The target is a GST N-terminal domain-containing protein.

Target sequence: MIFEGLRWIIGRGVLAYEKMTAPEAPVYSMEQQAAIDAQTQGLALYEFKACPFCMKVRQEFRRKGLNVELRDARRNPAWGDELREEGGKYQTPCLKITSGDGQVEWLYESNDIIDWLGENIVIQA

Starting minibinder sequence: NLPDDAGLSPEEQADSVAAMLAEFSPEDQAKIEAQGTIHGNAAIDAKRNGGDPALLRVAVREFVPLMALMERLREEARR

Folding the sequences together gives this model.
């Protein structure tokens, strides 16, 4: 079917574009990376792999050197169900933010997620 | 990490795109697919010519307007 072939081509286009435009990873000391990881351990990104909006967030993770768990909500039905039921809508990307006291926020929209990262993750030089 | 296929079969890649497209209205899905057909033809031509690097670069470059369309439609839908 032509629609399935086109969708595959679009998906390949997103993934190829992501690879070709991947930013250079920063180089941190072990201590710097550990401090970053302490801030990101409560984060999980609910995503679809061939989604350009999810790609934007993955690229921001790379640009800042952030280790954030990726949860493929399309391939894993349990994560898809959680996104729908607890997050409130089946839409990606969505950042699940679990604070140290166990409070959970579900932050939708790639640009809002990117802004949140810039405002909340401290990277000491 | 950025594997070329992200660990997905062709069918899984297509399904991932379908799930993303389902976030748009049927009208906007049709616009995306129409624009994607124009850019998809460039990718088909590259494949037919043995993956010629010059043709592959054209196909990837032609994907930029499609991504821009999707971003514009997503922003309009937020209003």
């Amino acid at each position: 079917m032509i629609f399935e072939g086109l969708r595959w081509i679009i998906g390949r286009g997103v993934l190829a574009y992501e690879k070709m435009t991947a930013p250079e990873a920063p180089v941190y000391s072990m201590e710097q990376q550990a401090a970053i990881d302490a801030q990101t351990q409560g984060l999980a990104l609910y995503e679809f792999k061939a989604c350009p909006f999810c790609m934007k967030v993955r690229q921001e993770f790379r640009r800042k050197g952030l280790n954030v768990e990726l949860r493929d909500a399309r391939r894993n039905p349990a994560w898809g169900d959680e996104l729908r039921e607890e997050g409130g809508k089946y839409q990606t990307p969505c950042l699940k933010i679990t604070s140290g006291d166990g409070q959970v926020e579900w932050l939708y929209e790639s640009n809002d997620i990117i802004d949140w990262l810039g405002e909340n993750i401290v990277i000491q030089a | 990490n950025l594997p070329d296929d992200a660990g997905l079969s062709p069918e899984e890649q297509a399904d991932s795109v379908a799930a993303m497209l389902a976030e748009f209205s049927p009208e906007d899905q049709a616009k995306i697919e129409a624009q994607g057909t124009i850019h998809g033809n460039a990718a088909i031509d590259a494949k037919r010519n043995g993956g010629d690097p010059a043709l592959l670069r054209v196909a990837v470059r032609e994907f930029v307007p499609l991504m821009a369309l999707m971003e514009r439609l997503r922003e309009e839908a937020r209003r």

All structures and effects on binding described here are computed predictions, not measurements.

The first design carries D15A/F24H/E33I/F63I. In the starting binder, D15 forms salt bridges with target R74 and R75, F24 rests on target F53, E33 pairs with target R7, and F63 covers target G13 and V14. The predicted effect on binding is very unfavorable, and the start remains the running best. The complex cannot be modelled reliably. Removing two acids that pair with arginines is a plausible cause, but no edit can be singled out.

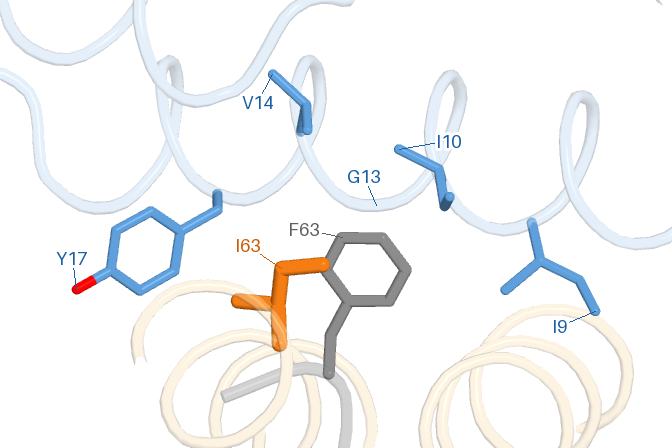
F63I near target G13, V14 and Y17, with the old side chain gray, the new one orange and target residues blue. Throughout, dashed lines are the polar contacts of just the one model drawn; the text follows the consensus of the predictions, so the two can differ.

F24M alone replaces the binder loop ring that touches target F53. With it installed, the binder is expected to be inferior, and the edit is dropped. The methionine finds no lasting contact, which suggests that a flexible chain substitutes poorly for packing between two rings.

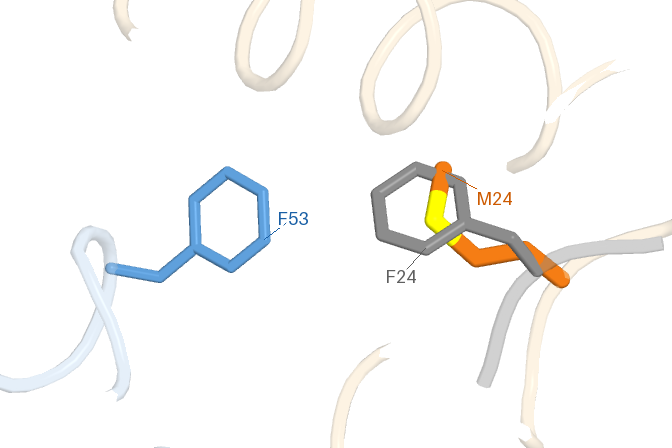
F24M beside target F53.

E71D shortens a helix 3 acid that lies against target K56 and pairs with its charge. Against the running best, predicted binding is about equivalent, and the edit is not kept. Aspartate loses the packing but retains the salt bridge, so the extra methylene appears to add little.

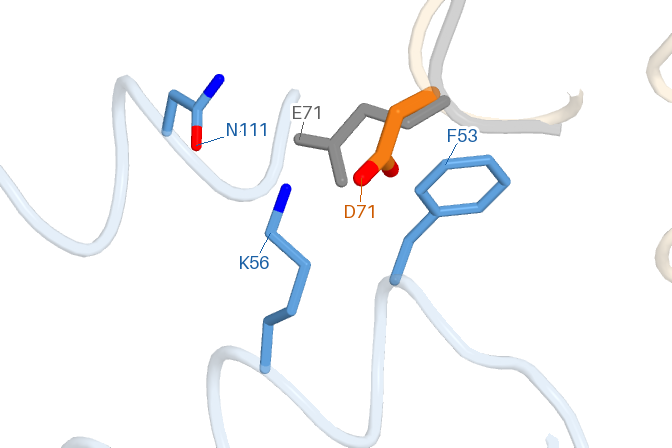
E71D with target F53, K56 and N111.

Q13V, in helix 1, replaces a glutamine that hydrogen-bonds to target W8 and touches both it and target L15. With the running best as the baseline, the edit raises predicted affinity and is carried forward. Valine sits against target W8 and G11. A compact nonpolar group probably suits the space that glycine leaves beside the indole ring.

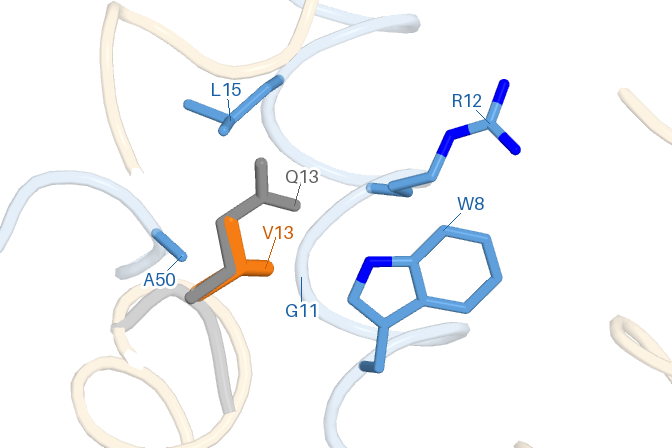
Q13V among target W8, G11 and L15.

D4Y/A14Y/V17E/L21Q alters the binder's opening loop and helix 1. D4 pairs with target R12, A14 touches target R7 and W8, V17 lies against target R7 and I10, and L21 grazes target R7. The binder bearing these edits is predicted to underperform the running best by a wide margin and is discarded. No dependable structure emerges. Burying a charge at binder position 17 or crowding position 14 could be responsible.

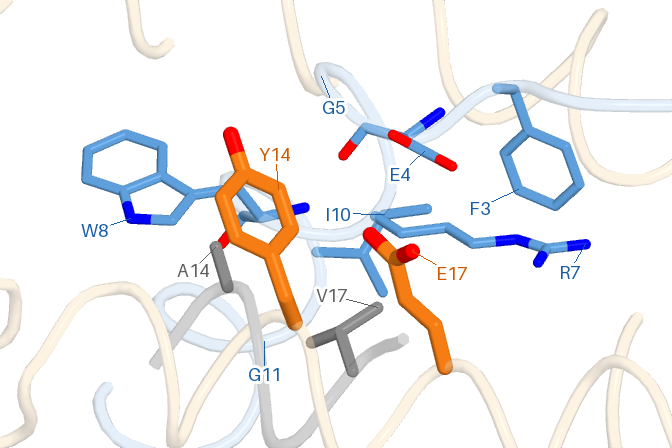
V17E and A14Y near target R7, W8 and I10.

D4Y/A14Q/E33Y/V60P revisits binder D4 and A14, and also replaces E33, the partner of target R7, and V60, which touches target M20. The modelled effect on binding is negligible, and none is kept. Y4 lies on target L15 and K19, Q14 reaches target E4, Y33 hydrogen-bonds to target R7, and P60 adds target Y17. These contacts may offset the salt bridges given up.

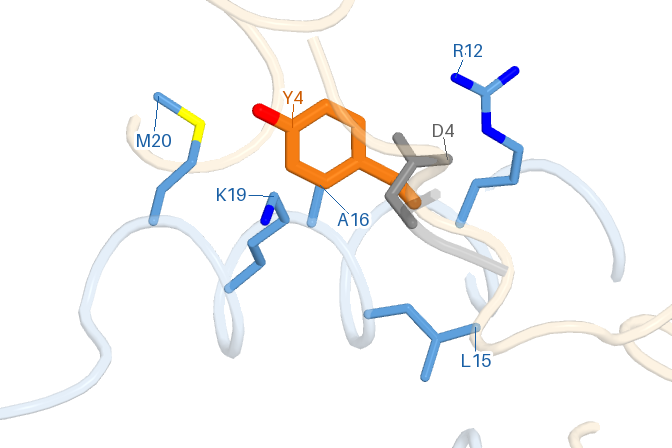
D4Y with target R12, L15 and K19.

L2E/A14D puts acids at binder L2, which only brushes target K19, and A14, which meets target R7 and W8. The result is expected to be an equivalent binder, so the running best stands. E2 has no stable partner and D14 only skims its neighbors. An acid near an arginine evidently need not form a salt bridge.

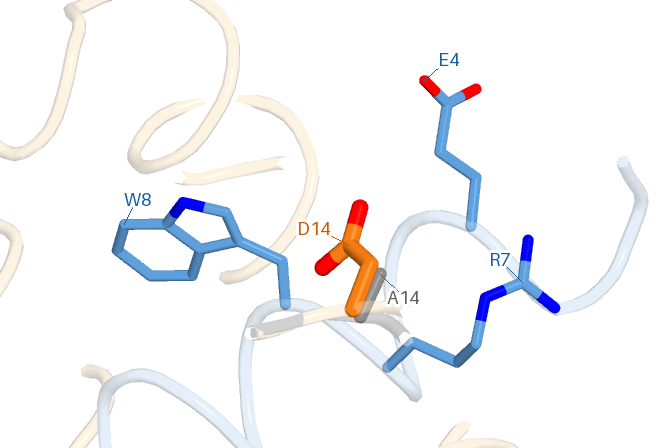
A14D near target E4, R7 and W8.

N1G/S16D changes the binder's first residue, which has no regular contact, and S16 in helix 1, which hydrogen-bonds to the backbone of target K49 and A50. Compared with the running best, predicted binding is stronger, and both edits are kept. D16 preserves those bonds, packs against target F48 and adds a salt bridge to target R75. G1 remains unengaged, so the aspartate is the likelier contributor, although it is not tested alone.

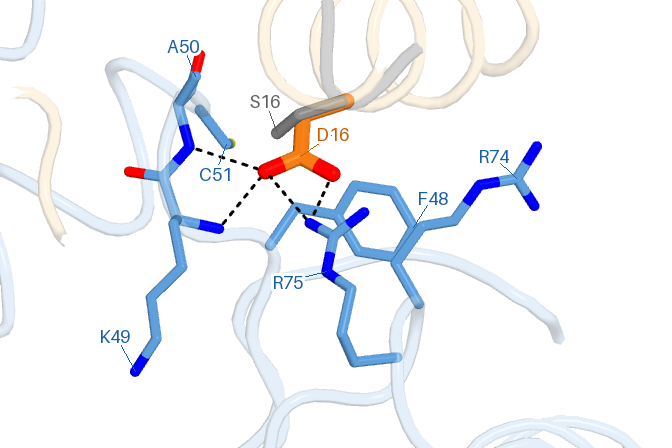
S16D with target F48, K49, A50 and R75.

A19W enlarges a helix 1 residue that touches target F48 and R74. Computed affinity stays at the level of the running best, and the edit is set aside. Tryptophan also reaches target Y90, but contacts elsewhere along the binder helix disappear, possibly cancelling the gain.

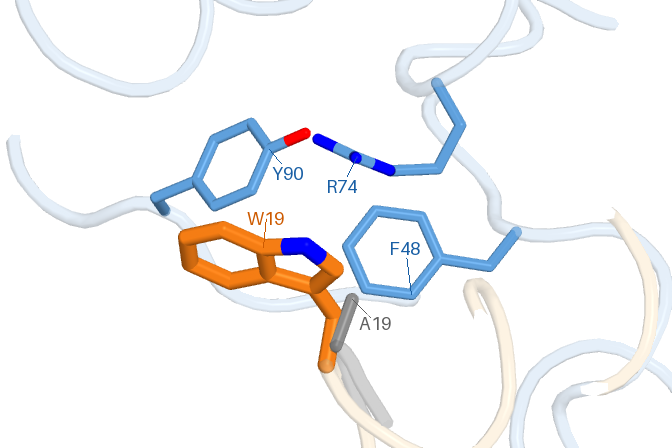
A19W beside target F48, R74 and Y90.

L2E is next tried alone, with the binder's leucine now resting on target W8. This design is predicted to perform like the running best and is not adopted. Glutamate holds no contact, which suggests that the leucine's packing contributes little.

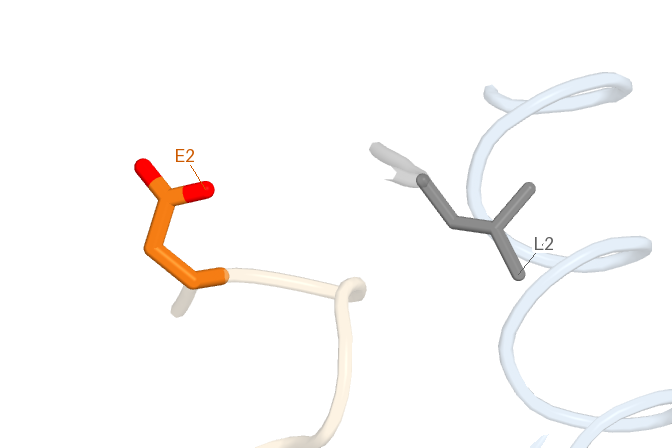
L2E, with the old binder laid onto the new pose and no target residue near enough to draw.

F63L trims a helix 3 ring that touches target G13, V14, Y17, P52 and M55. The predicted effect on binding is favorable, and the edit joins the running best. Leucine retains only target V14 and Y17, so the contacts do not explain the gain. The smaller side chain may simply fit with less strain.

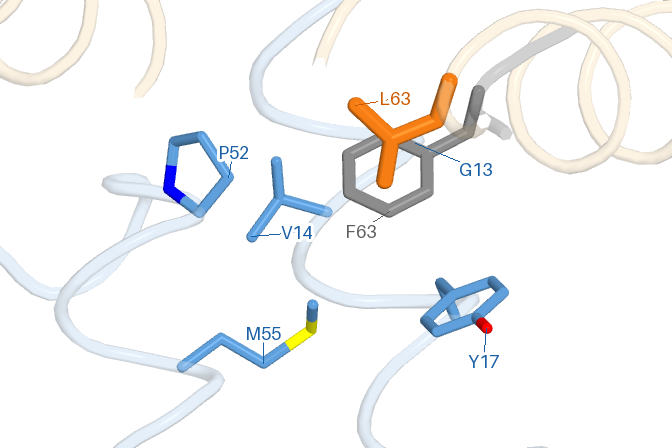
F63L among target G13, V14, Y17, P52 and M55.

D15E/A19D changes two helix 1 neighbors of target R74: D15 pairs with it, while A19 touches it and target F48. With both installed, the binder is predicted to be inferior and is not kept. Both new acids pair with target R74, and D19 hydrogen-bonds to target Y90. These contacts look helpful, but binder E23 loses its bond to the backbone of target T92, and the clustered acids may repel each other.

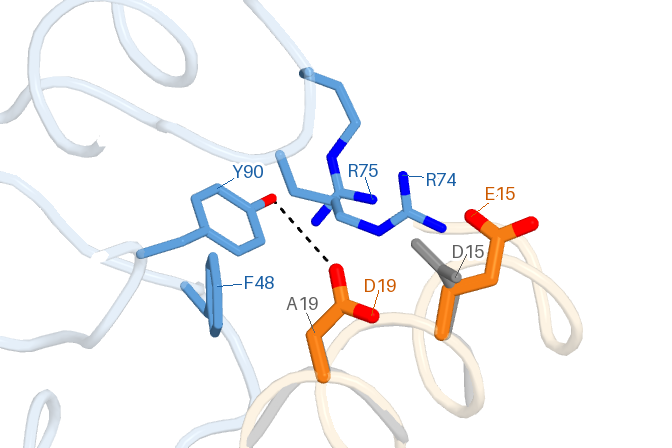
A19D and D15E with target F48, R74, R75 and Y90.

D15V/A43K removes the binder acid paired with target R74 and puts a charge at A43 in helix 2, which touches target I9. Against the running best, modelled binding is much weaker, and both edits are dropped. V15 hardly reaches the arginine and K43 has no settled partner. Losing the salt bridge, the close nonpolar fit, or both could account for this.

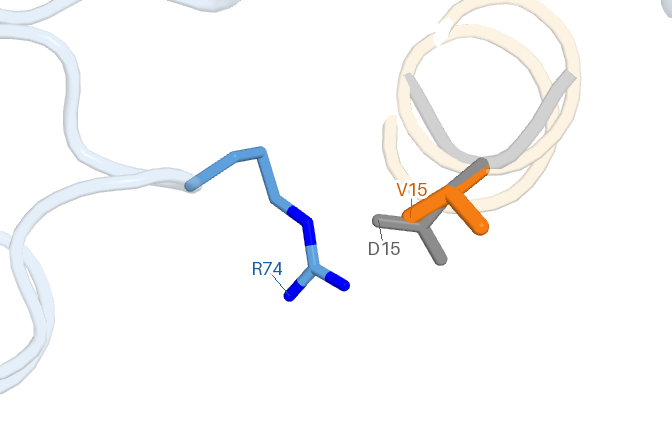
D15V beside target R74.

In P3I/V13A/A19E/V60A, the binder's original P3 bonds through its backbone to target R12, V13 touches target W8 and G11, A19 meets target F48 and R74, and V60 covers target A16, Y17 and M20. Relative to the running best, the set sharply lowers predicted affinity and is rejected. E19 gains a salt bridge to target R74, but I3 disengages, A13 loses target W8, and A60 keeps only target Y17. Thinner nonpolar packing is a likely cost.

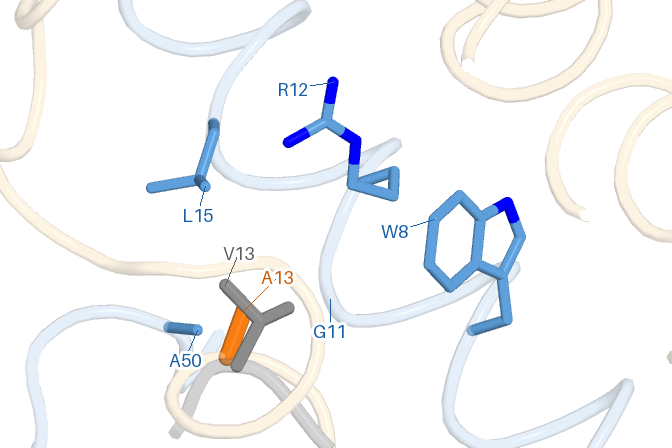
V13A near target W8 and G11.

D5N/A14Q/E23V/M67K spans the binder. D5 grazes target R12 and L15, A14 touches target R7 and W8, E23 meets target Q91 and bonds to the T92 backbone, and M67 lies on target P52, F53 and K56. This design is predicted to underperform the running best and is dropped. N5 and Q14 keep their neighbors, but V23 cannot make the hydrogen bond, and K67 moves to target M55. Either of these last two changes could explain the decline.

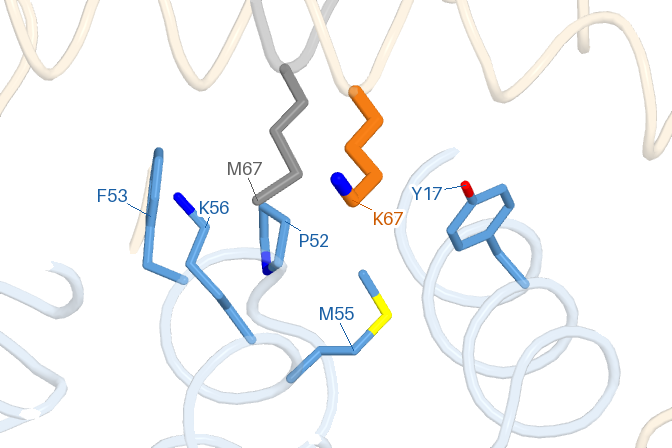
M67K with target P52, F53, M55 and K56.

D15E/A19D/H39F/E71R combines the earlier pair around target R74 with edits to binder H39, which has no consistent contact, and E71, which touches target F53 and pairs with target K56. The computed effect on binding is favorable, and all four are carried forward. The binder shifts its pose, and both acids again pair with target R74. F39, in helix 2, covers target G13, V14 and Y17, while R71 hydrogen-bonds to target S110 and N111 despite the like charge of target K56 nearby. Because the acid pair alone fares worse, H39F, E71R or both appear to make the difference.

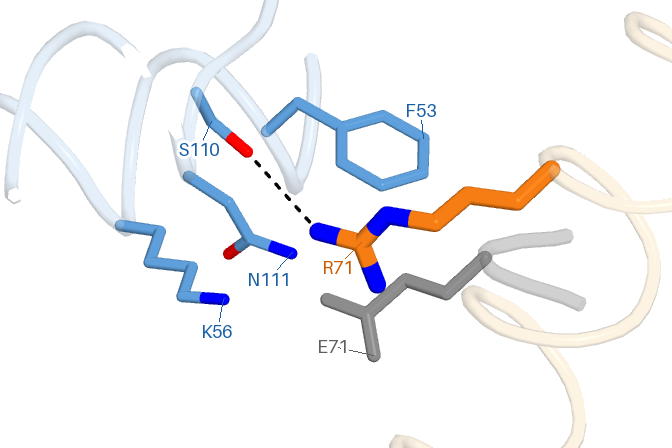
E71R among target F53, K56, S110 and N111.

K47L replaces a helix 2 lysine that lies on target A16 and M20, close to the positive charge of target R12. Predicted affinity remains at the baseline of the running best, and the lysine stays. Leucine keeps the same packing, suggesting that the hydrocarbon matters more here than the charge.

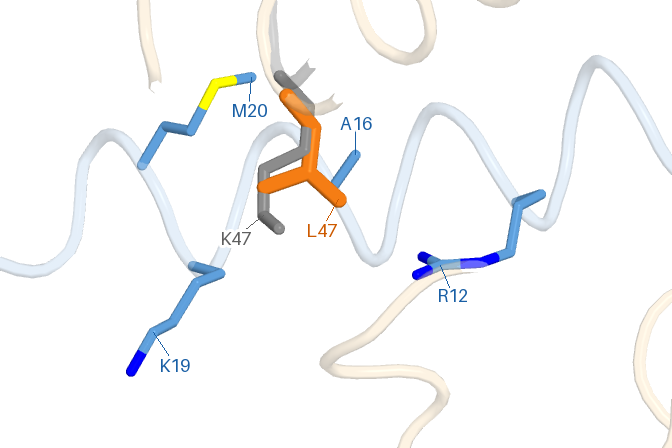
K47L near target R12, A16 and M20.

E15D/N41D shortens the binder acid paired with target R74 and adds a charge at N41 in helix 2, which just brushes target I9. The binder bearing these edits is predicted to fall far short of the running best and is discarded. The pose shifts, D15 keeps the salt bridge, and D41 has no stable contact. These contacts leave the size of the loss unexplained. Aspartate at position 15 serves in earlier designs, so the new charge at 41 or the changed surroundings may be responsible.

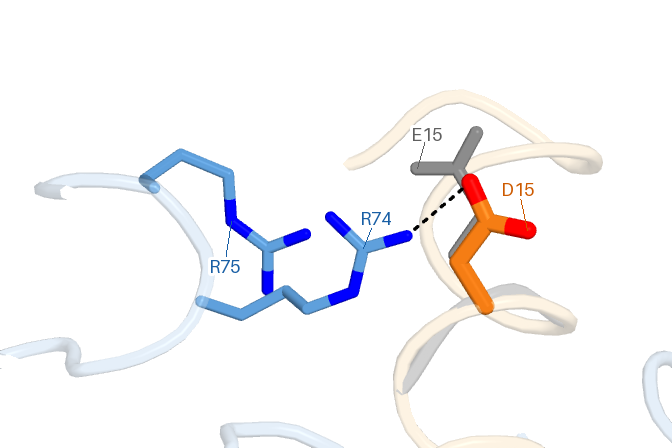
E15D beside target R74 and R75.

The best design overall carries N1G/Q13V/D15E/S16D/A19D/H39F/F63L/E71R. Its interface is modelled with confidence, and it is predicted to bind far better than the start.

Final sequence: GLPDDAGLSPEEVAEDVADMLAEFSPEDQAKIEAQGTIFGNAAIDAKRNGGDPALLRVAVRELVPLMALMRRLREEARR

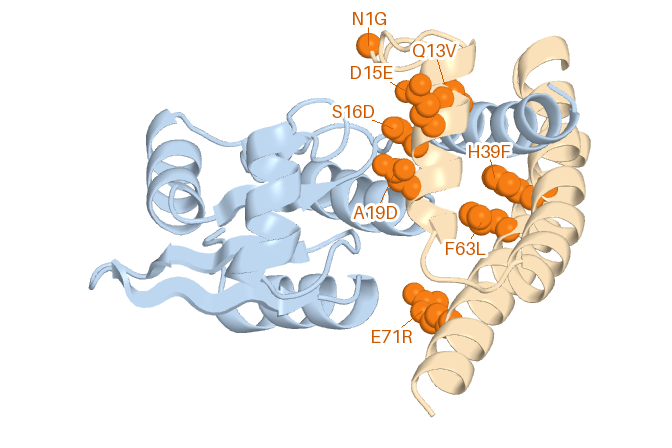
The whole final complex, with the target pale blue, the binder pale orange and side chains that differ from the start as orange spheres.

The predictions favor a binder whose helix 1 presents acids to target R74 and R75. Binder position 15 pairs with the first, while aspartate at 16 pairs with the second and bonds to the target backbone. A further acid at 19 appears in an improved design only alongside H39F/E71R, so more salt bridges are not automatically better.

Along the target helix from W8 to M20, the predictions favor nonpolar side chains of suitable size: valine at binder position 13 and leucine at 63, each supported by a single edit, and, less certainly, phenylalanine at 39 and valine at 17 and 60. Around target F53, they prefer phenylalanine to methionine at binder position 24, and the best design has methionine at 67 and a hydrogen-bonding arginine at 71.

Designs fare worse in the predictions when they remove the acid at binder position 15 or 23, shrink 13 and 60 to alanine, or put charges at 17, 41, 43 or 67. These changes are best avoided, though each is seen only in combination with others.